A binder to this BrnT family toxin from Pseudomonadota has to cover a chemically mixed surface. Aliphatic and aromatic side chains lie exposed on the target's strands and on a neighbouring helix, backbone groups are open to hydrogen bonding, and acidic and basic residues border the site. The problem is to bury the nonpolar patches while giving the polar groups suitable partners.

Target sequence: MINFDWDHGNSAKCEKHGLTRVQIEAMFRAGLHVAPDPEHSSIAEQRFVAIGMTPEGRPAFIAFCWRDGKIRPISARYMHAREVVRYAETFPEIRSRPDH

Starting design, an 80-residue minibinder: MRERERRRALGRQFMEAVIRIANPDYSEEEVEAAWAALEALKRDHPEEYQEALDYWRRFKTGKPGDIPAALKAALAYWNQ

The predicted pose of the binder on its target:
């Protein structure tokens, strides 16, 4: 069982660019590519970045941390159209249409 | 060995570029520079690029229950 840590601060920041909490949570449930982010990590808080797909098939980026057994999203945005093309060329396994 | 050190440096360059692309808080200029760095790495060091790409593919979560293990594995690899 995976729980999310939301409050007023991170909710506002994550939804700033048009993704909802529901979409972000769905991306984690569908599966994401993840990497640690050492530039923003500390001993007290390990930060990560994630790349995945919303349920609507739009690729997006999420910054998050893992704290007290919960996922705490920090910020999120959609890929720009130019980035979608570049990303598909770079990482072919996540070409936006998993039903293909 | 020098070849091992070069491979680590190229893998770090790949990782840093991916992180900058994927962190929503970087500026458009920083993100564009990161894309250019990936493209240069693919062009100039295709074998090392492919190796880094293969490692990056390992850190995909599946079900929600797999997320802690995927994060732990990514930390262990990237912090060595």
């Amino acid at each position: 069982m995976i729980n999310f840590d939301w409050d007023h601060g991170n909710s506002a920041k994550c939804e700033k660019h048009g993704l909802t909490r529901v979409q972000i949570e769905a991306m984690f449930r569908a599966g994401l590519h993840v990497a640690p982010d050492p530039e923003h990590s500390s001993i007290a808080e390990q930060r990560f970045v994630a790349i995945g797909m919303t349920p609507e098939g739009r690729p997006a980026f999420i910054a998050f941390c893992w704290r007290d057994g919960k996922i705490r999203p920090i910020s999120a945005r959609y890929m720009h159209a130019r980035e979608v093309v570049r990303y598909a060329e770079t990482f072919p396994e996540i070409r936006s249409r998993p039903d293909h | 060995m020098r070849e091992r050190e070069r491979r680590r440096a190229l893998g770090r360059q790949f990782m840093e570029a991916v992180i900058r692309i994927a962190n929503p808080d970087y500026s458009e200029e920083e993100v564009e520079a990161a894309w250019a760095a990936l493209e240069a790495l693919k062009r100039d060091h295709p074998e090392e690029y492919q190796e880094a790409l293969d490692y990056w593919r390992r850190f995909k979560t599946g079900k929600p229950g797999d997320i802690p293990a995927a994060l732990k594995a990514a930390l262990a690899y990237w912090n060595q």

All structures and binding effects described here are computed predictions, not laboratory measurements.

The starting binder has four helices. The end of helix 1 and the following loop lie against target V49, I51 and F61. Helices 2 and 3 meet the target helix bearing R86, Y87 and F91, the next loop runs along target L32 to V34, and helix 4 covers target F48, F64 and W66. Each round mutates the baseline, meaning the best binder so far, and is judged against it.

## Round 1: I21Q and L53F

Together, I21Q and L53F are predicted to be very harmful and are discarded. In the baseline, binder I21 rests on target F61 and its backbone hydrogen-bonds to target R77, while binder L53 touches target F91. The variant cannot be placed reliably on the target. Polar glutamine may weaken a nonpolar contact, or phenylalanine may crowd its site, but the two effects cannot be separated.

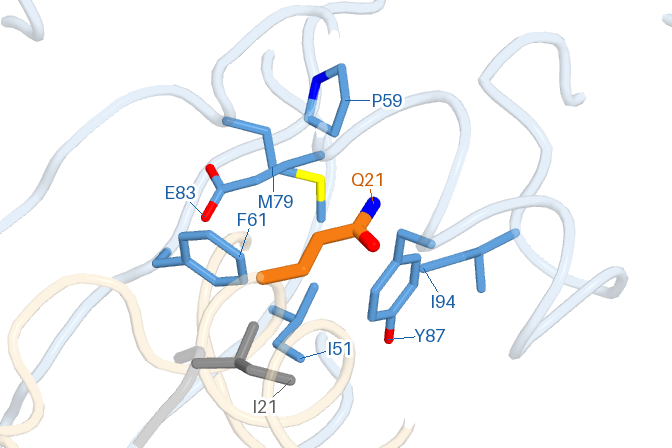
I21Q laid onto the baseline pose near target I51, F61 and Y87, with the old side chain gray, the new one orange and target residues blue. Here and below, any dashes link polar atoms that lie close in one sampled model; the discussion ignores those that don't recur across predictions.

## Round 2: L71Y

L71Y is predicted to be harmless, but without a gain the baseline stays. In helix 4, leucine nestles among target V34, F48, F64 and W66. Tyrosine instead lies against target Q46 and F48, which suggests that a larger, partly polar side chain can find an alternative fit.

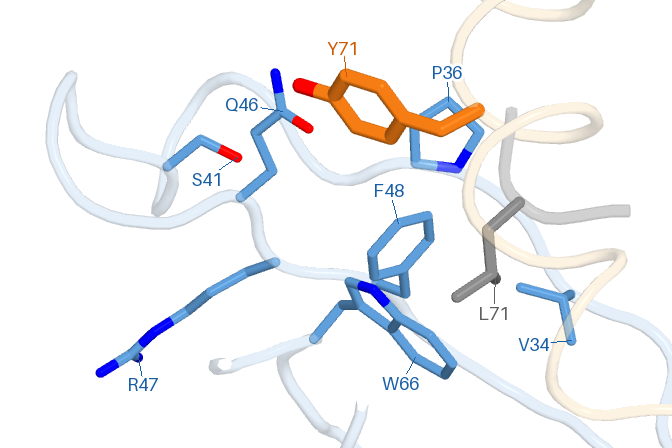
L71Y among target V34, Q46, F48 and W66.

## Round 3: W78F

The prediction for W78F is neutral, so tryptophan stays. This helix 4 residue lies on target P36, and phenylalanine touches both P36 and P38. The smaller ring appears sufficient to cover this proline-rich stretch.

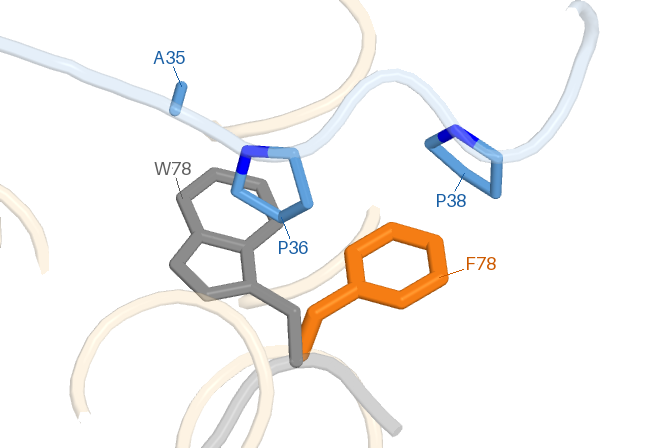
W78F beside target A35, P36 and P38.

## Round 4: K60I and A74F

K60I with A74F is predicted to be harmful, and neither is kept. Binder K60, in the loop after helix 3, leans on target H33, and binder A74 in helix 4 meets target P36. No dependable model of the new contacts emerges. Branched isoleucine could strain the loop, or phenylalanine could be too large for alanine's place.

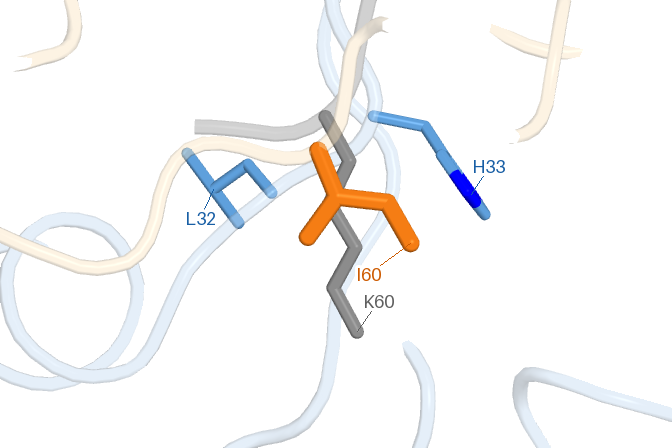
K60I next to target L32 and H33.

## Round 5: I21L and K60Y

Combining I21L and K60Y is predicted to do severe harm, and the baseline stands. The original residues contact target F61 and H33 respectively, whereas the variant's placement is uncertain. Both binder positions have now appeared in two harmful pairs, which hints at sensitivity without showing which mutation is responsible.

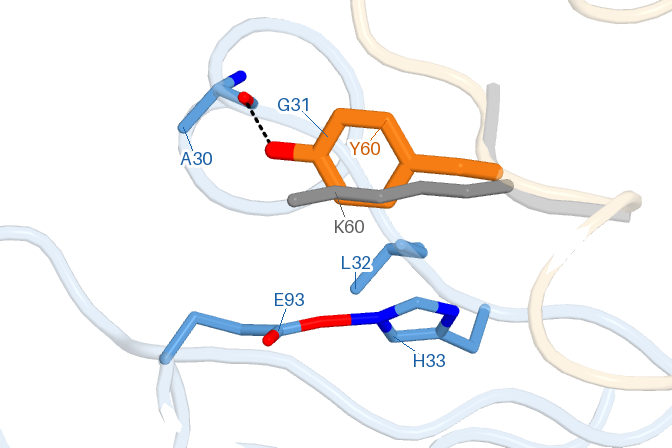
K60Y near target G31, L32, H33 and E93.

## Round 6: N23R

N23R is expected to be harmless but brings no advantage and is not adopted. Just after helix 1, asparagine hydrogen-bonds to target D37 and touches V49. Arginine forms a salt bridge with target D37 and both lies against and hydrogen-bonds to H40. The cost of desolvating and ordering a long charged side chain may offset these interactions.

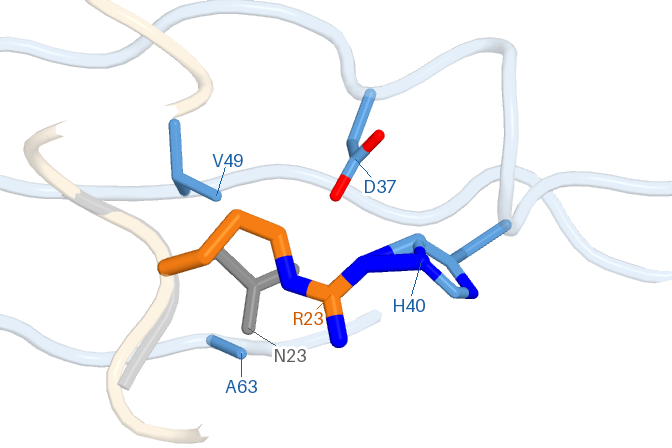
N23R with target D37, H40 and V49.

## Round 7: A22M and A74S

Predicted binding hardly moves with A22M and A74S, so the baseline is unchanged. At the end of helix 1, methionine keeps alanine's contacts with target V49, I51 and F61 and adds A50. Serine in helix 4 only grazes target P36, where alanine sits snugly. Either both effects are small or they cancel.

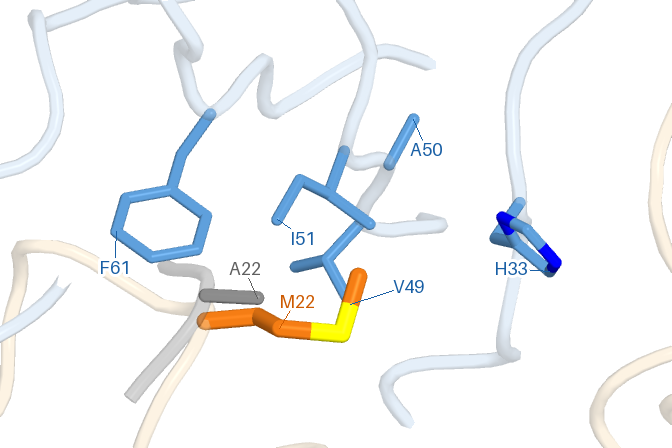
A22M against target V49, A50, I51 and F61.

## Round 8: F59Q

F59Q is predicted to be harmless, though not an improvement to keep. This loop residue loses its side-chain contact with target V34, but the hydrogen bond between their backbones survives. The aromatic ring therefore seems dispensable, and the backbone pairing may matter more.

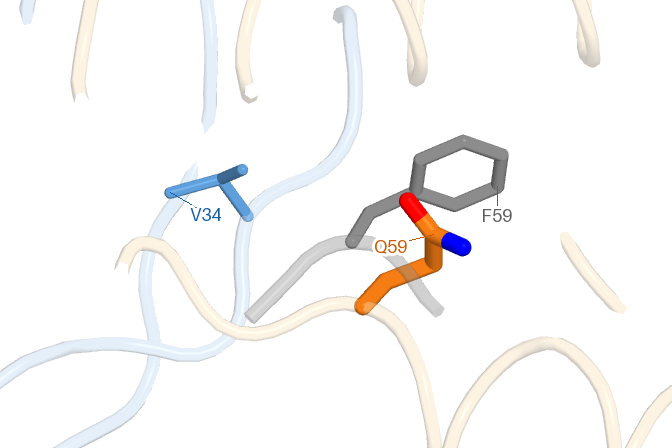
F59Q beside target V34.

## Round 9: N23R and T61W

The pair N23R and T61W is predicted to be very harmful and is dropped. Since N23R alone is neutral, suspicion falls on T61W. Binder T61 hydrogen-bonds to the backbone of target L32 through both its backbone and its side chain, and touches target V34. Tryptophan lacks the hydroxyl and probably cannot fit this close pairing, although the variant gives no reliable pose to confirm it.

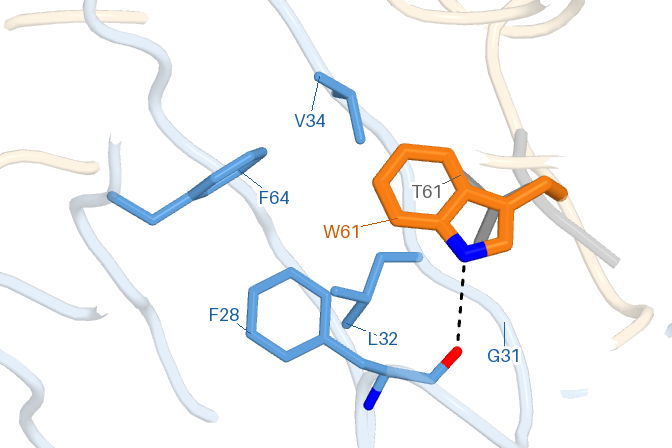
T61W near target F28, L32, V34 and F64.

## Round 10: A22M

On its own, A22M is neutral in the prediction and is not retained. Methionine again adds target A50 to alanine's contacts, while neighbouring binder I21 loses touch with target F61. There seems to be room for a larger residue, and comparison with round 7 suggests that A74S also has little effect.

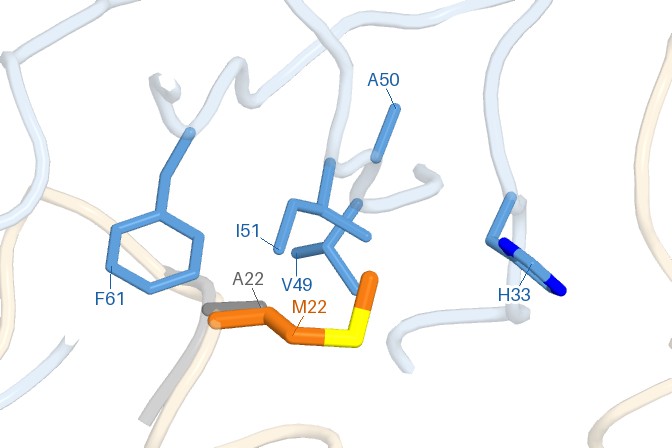
A22M with target H33, V49, A50, I51 and F61.

## Round 11: W35Y and P64S

W35Y and P64S are jointly predicted to be harmless, leaving the baseline in place. In helix 2, tyrosine retains tryptophan's contacts with target R86 and Y87 but not E83. In the loop, serine trades proline's packing against target I2 and R29 for a backbone hydrogen bond with R29. These losses and gains may roughly balance.

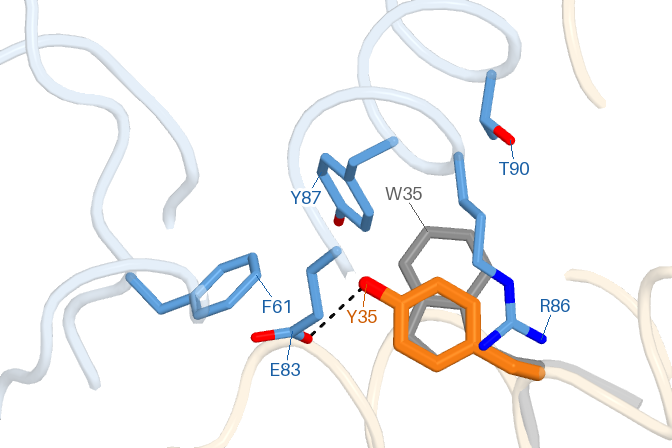
W35Y alongside target E83, R86, Y87 and T90.

## Round 12: I19S and P68E

I19S with P68E is predicted to be helpful, and both enter the baseline. In helix 1, isoleucine presses against target D37 and V49, which serine only brushes. In helix 4, glutamate keeps proline's contact with target W66 but loses I2. Elsewhere, binder N23 gains a hydrogen bond to target H40.

The contacts do not clearly explain the gain. A small polar residue may suit the surroundings of acidic target D37, and replacing proline may steady helix 4, but neither mutation is tested alone.

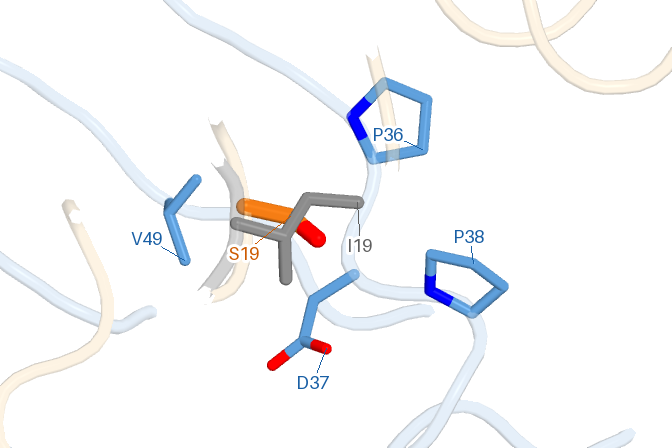
I19S near target P36, D37, P38 and V49.

## Round 13: I67L

I67L makes no appreciable predicted difference, so isoleucine remains. Both isomers reach from helix 4 to target W66 and I71, suggesting that nonpolar bulk counts for more here than the position of the branch.

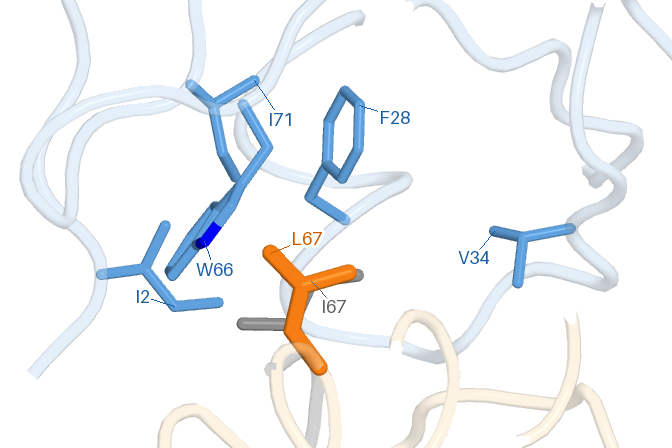
I67L among target F28, W66 and I71.

## Round 14: Y26F

Y26F is predicted to be harmless and is not carried forward. The loop tyrosine hydrogen-bonds to target E39 and rests on H40, while phenylalanine lies against both without the bond. The hydroxyl apparently adds little, perhaps because water can satisfy the glutamate equally well.

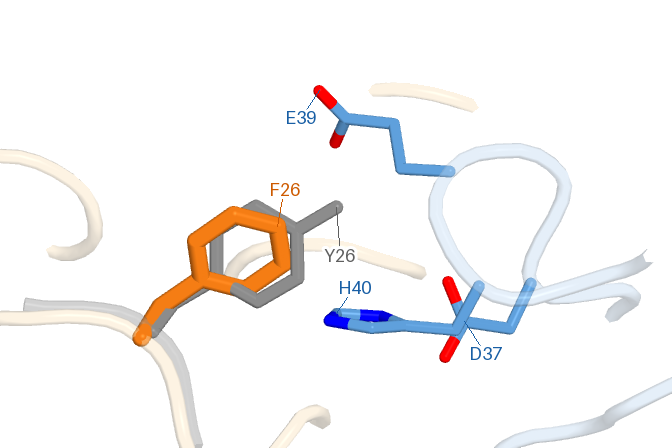
Y26F beside target D37, E39 and H40.

## Round 15: P24Y and L71Y

Severe harm is predicted for P24Y with L71Y, and the baseline holds. Binder P24 fits closely against target F61, A63, S75, A76 and R77, and binder L71 occupies the patch around target F48. The variant has no trustworthy pose. Because L71Y is tolerated on the earlier baseline, P24Y is the likelier cause: tyrosine may overfill the site and remove proline's constraint on the loop.

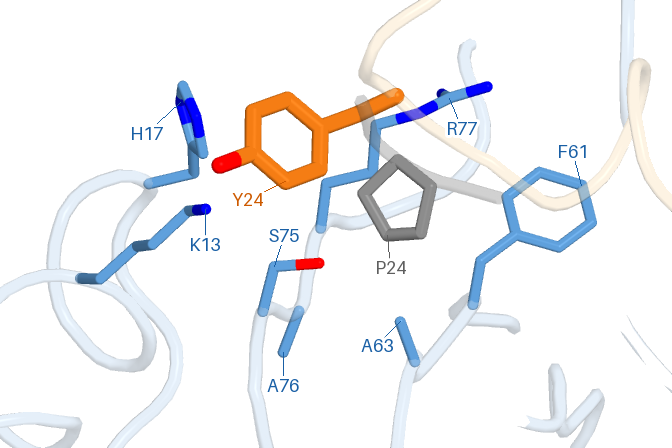
P24Y near target F61, A63, S75, A76 and R77.

## Round 16: K63E

The charge reversal K63E is computed to be neutral and is left out. Neither lysine nor glutamate makes a lasting contact with the target from this loop position, which probably explains the indifference to charge.

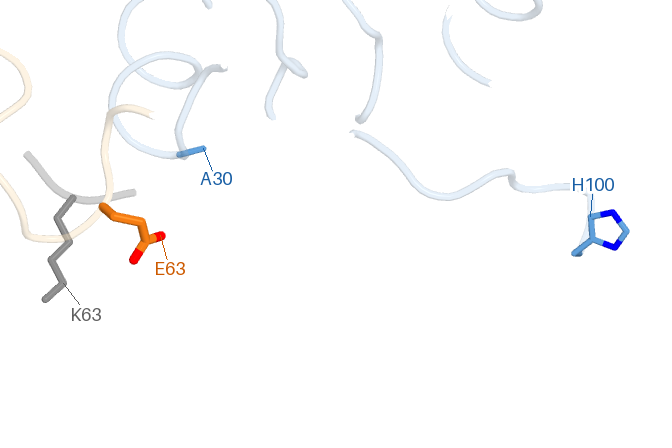
K63E with target A30 and H100.

## Round 17: E39D

Binder mutation E39D is predicted to be harmless, with no benefit to carry forward. The shorter acid in helix 2 preserves the salt bridge to target R86, so either length seems to serve. Among other shifts, binder E32 gains a salt bridge to target R82 and binder N23 loses its bond to target H40.

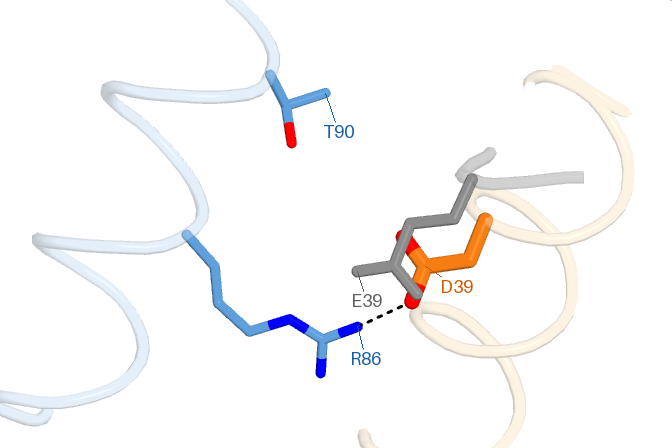
Binder E39D beside target R86 and T90.

## Round 18: A22F and P64D

Together, A22F and P64D are predicted to be helpful and join the baseline. Phenylalanine keeps alanine's contacts with target V49, I51 and F61 and also reaches Y87 and F91, spanning the target's strands and helix. Binder I21 shifts from target F61 to those same helix residues, while binder N23 loses its hydrogen bond to target D37. Binder P64 scarcely meets the target by this stage, whereas aspartate makes a backbone hydrogen bond with target R29.

The aromatic bridge, which methionine does not make, is a plausible source of the gain. Serine forms the same backbone bond in round 11 without a net benefit, but in a different background, so P64D may still contribute.

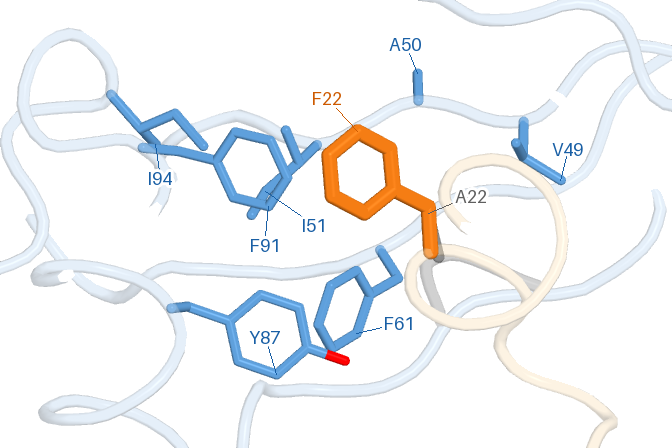
A22F among target V49, I51, F61, Y87 and F91.

## Round 19: Y55A

Y55A is predicted to be helpful and is kept. Neither tyrosine nor alanine at this helix 3 position touches the target consistently, so contacts do not account for the result. Alanine favors helices and might help position the adjacent binder W56, but that is an inference.

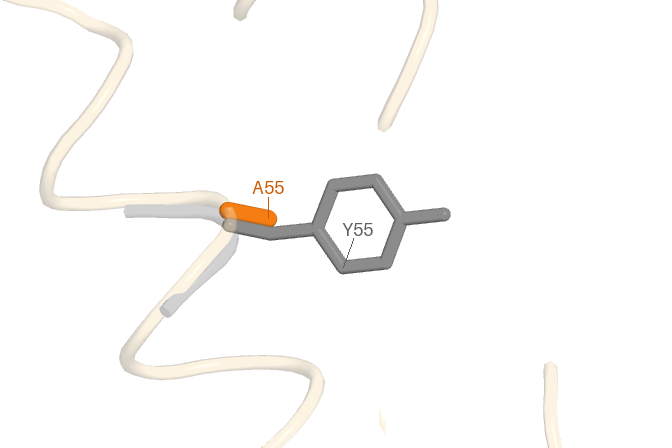
Y55A, with no target residue close enough to be drawn.

## The resulting design and what the target favors

The best design carries I19S, A22F, Y55A, P64D and P68E. It is predicted to be far better than the start, with a confidently modelled interface.

Final sequence: MRERERRRALGRQFMEAVSRIFNPDYSEEEVEAAWAALEALKRDHPEEYQEALDAWRRFKTGKDGDIEAALKAALAYWNQ

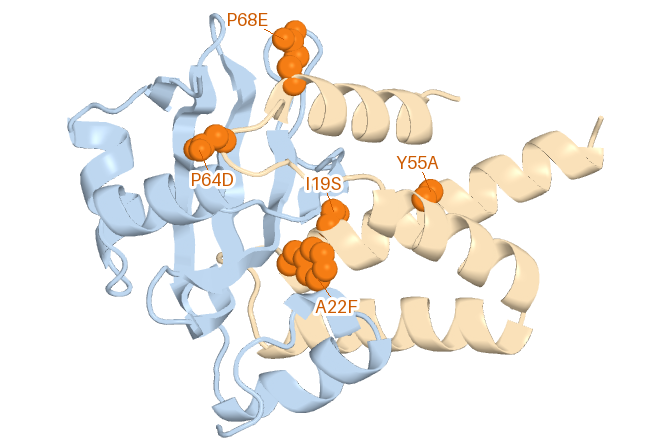
The whole final complex, with the target pale blue, the binder pale orange and side chains that differ from the start as orange spheres.

The predictions favor a nonpolar centre in which an aromatic residue at binder position 22 links target V49, I51 and F61 to Y87 and F91, with binder I21, W35, L53 and W56 also gathered around target F91. They favor keeping compact proline at binder position 24 and threonine at 61, where the loop pairs with the target backbone. Helix 4 covers a second nonpolar surface more forgivingly, accepting isoleucine or leucine at 67, leucine or tyrosine at 71, and tryptophan or phenylalanine at 78.

At the rim, the modelled complex pairs binder acids at 28, 32 and 39 with target R82 and R86, binder D25 with target K13, and binder R20 with target E39, although no round replaces one of these with an uncharged residue. Binder S19 with E68, D64 alongside F22, and A55 are also favored, for less certain reasons.

The predictions argue against bulky aromatics at binder positions 24 and 61. They also suggest caution in changing I21, L53 or K60, or placing a large residue at 74, since those mutations appear only in harmful pairs.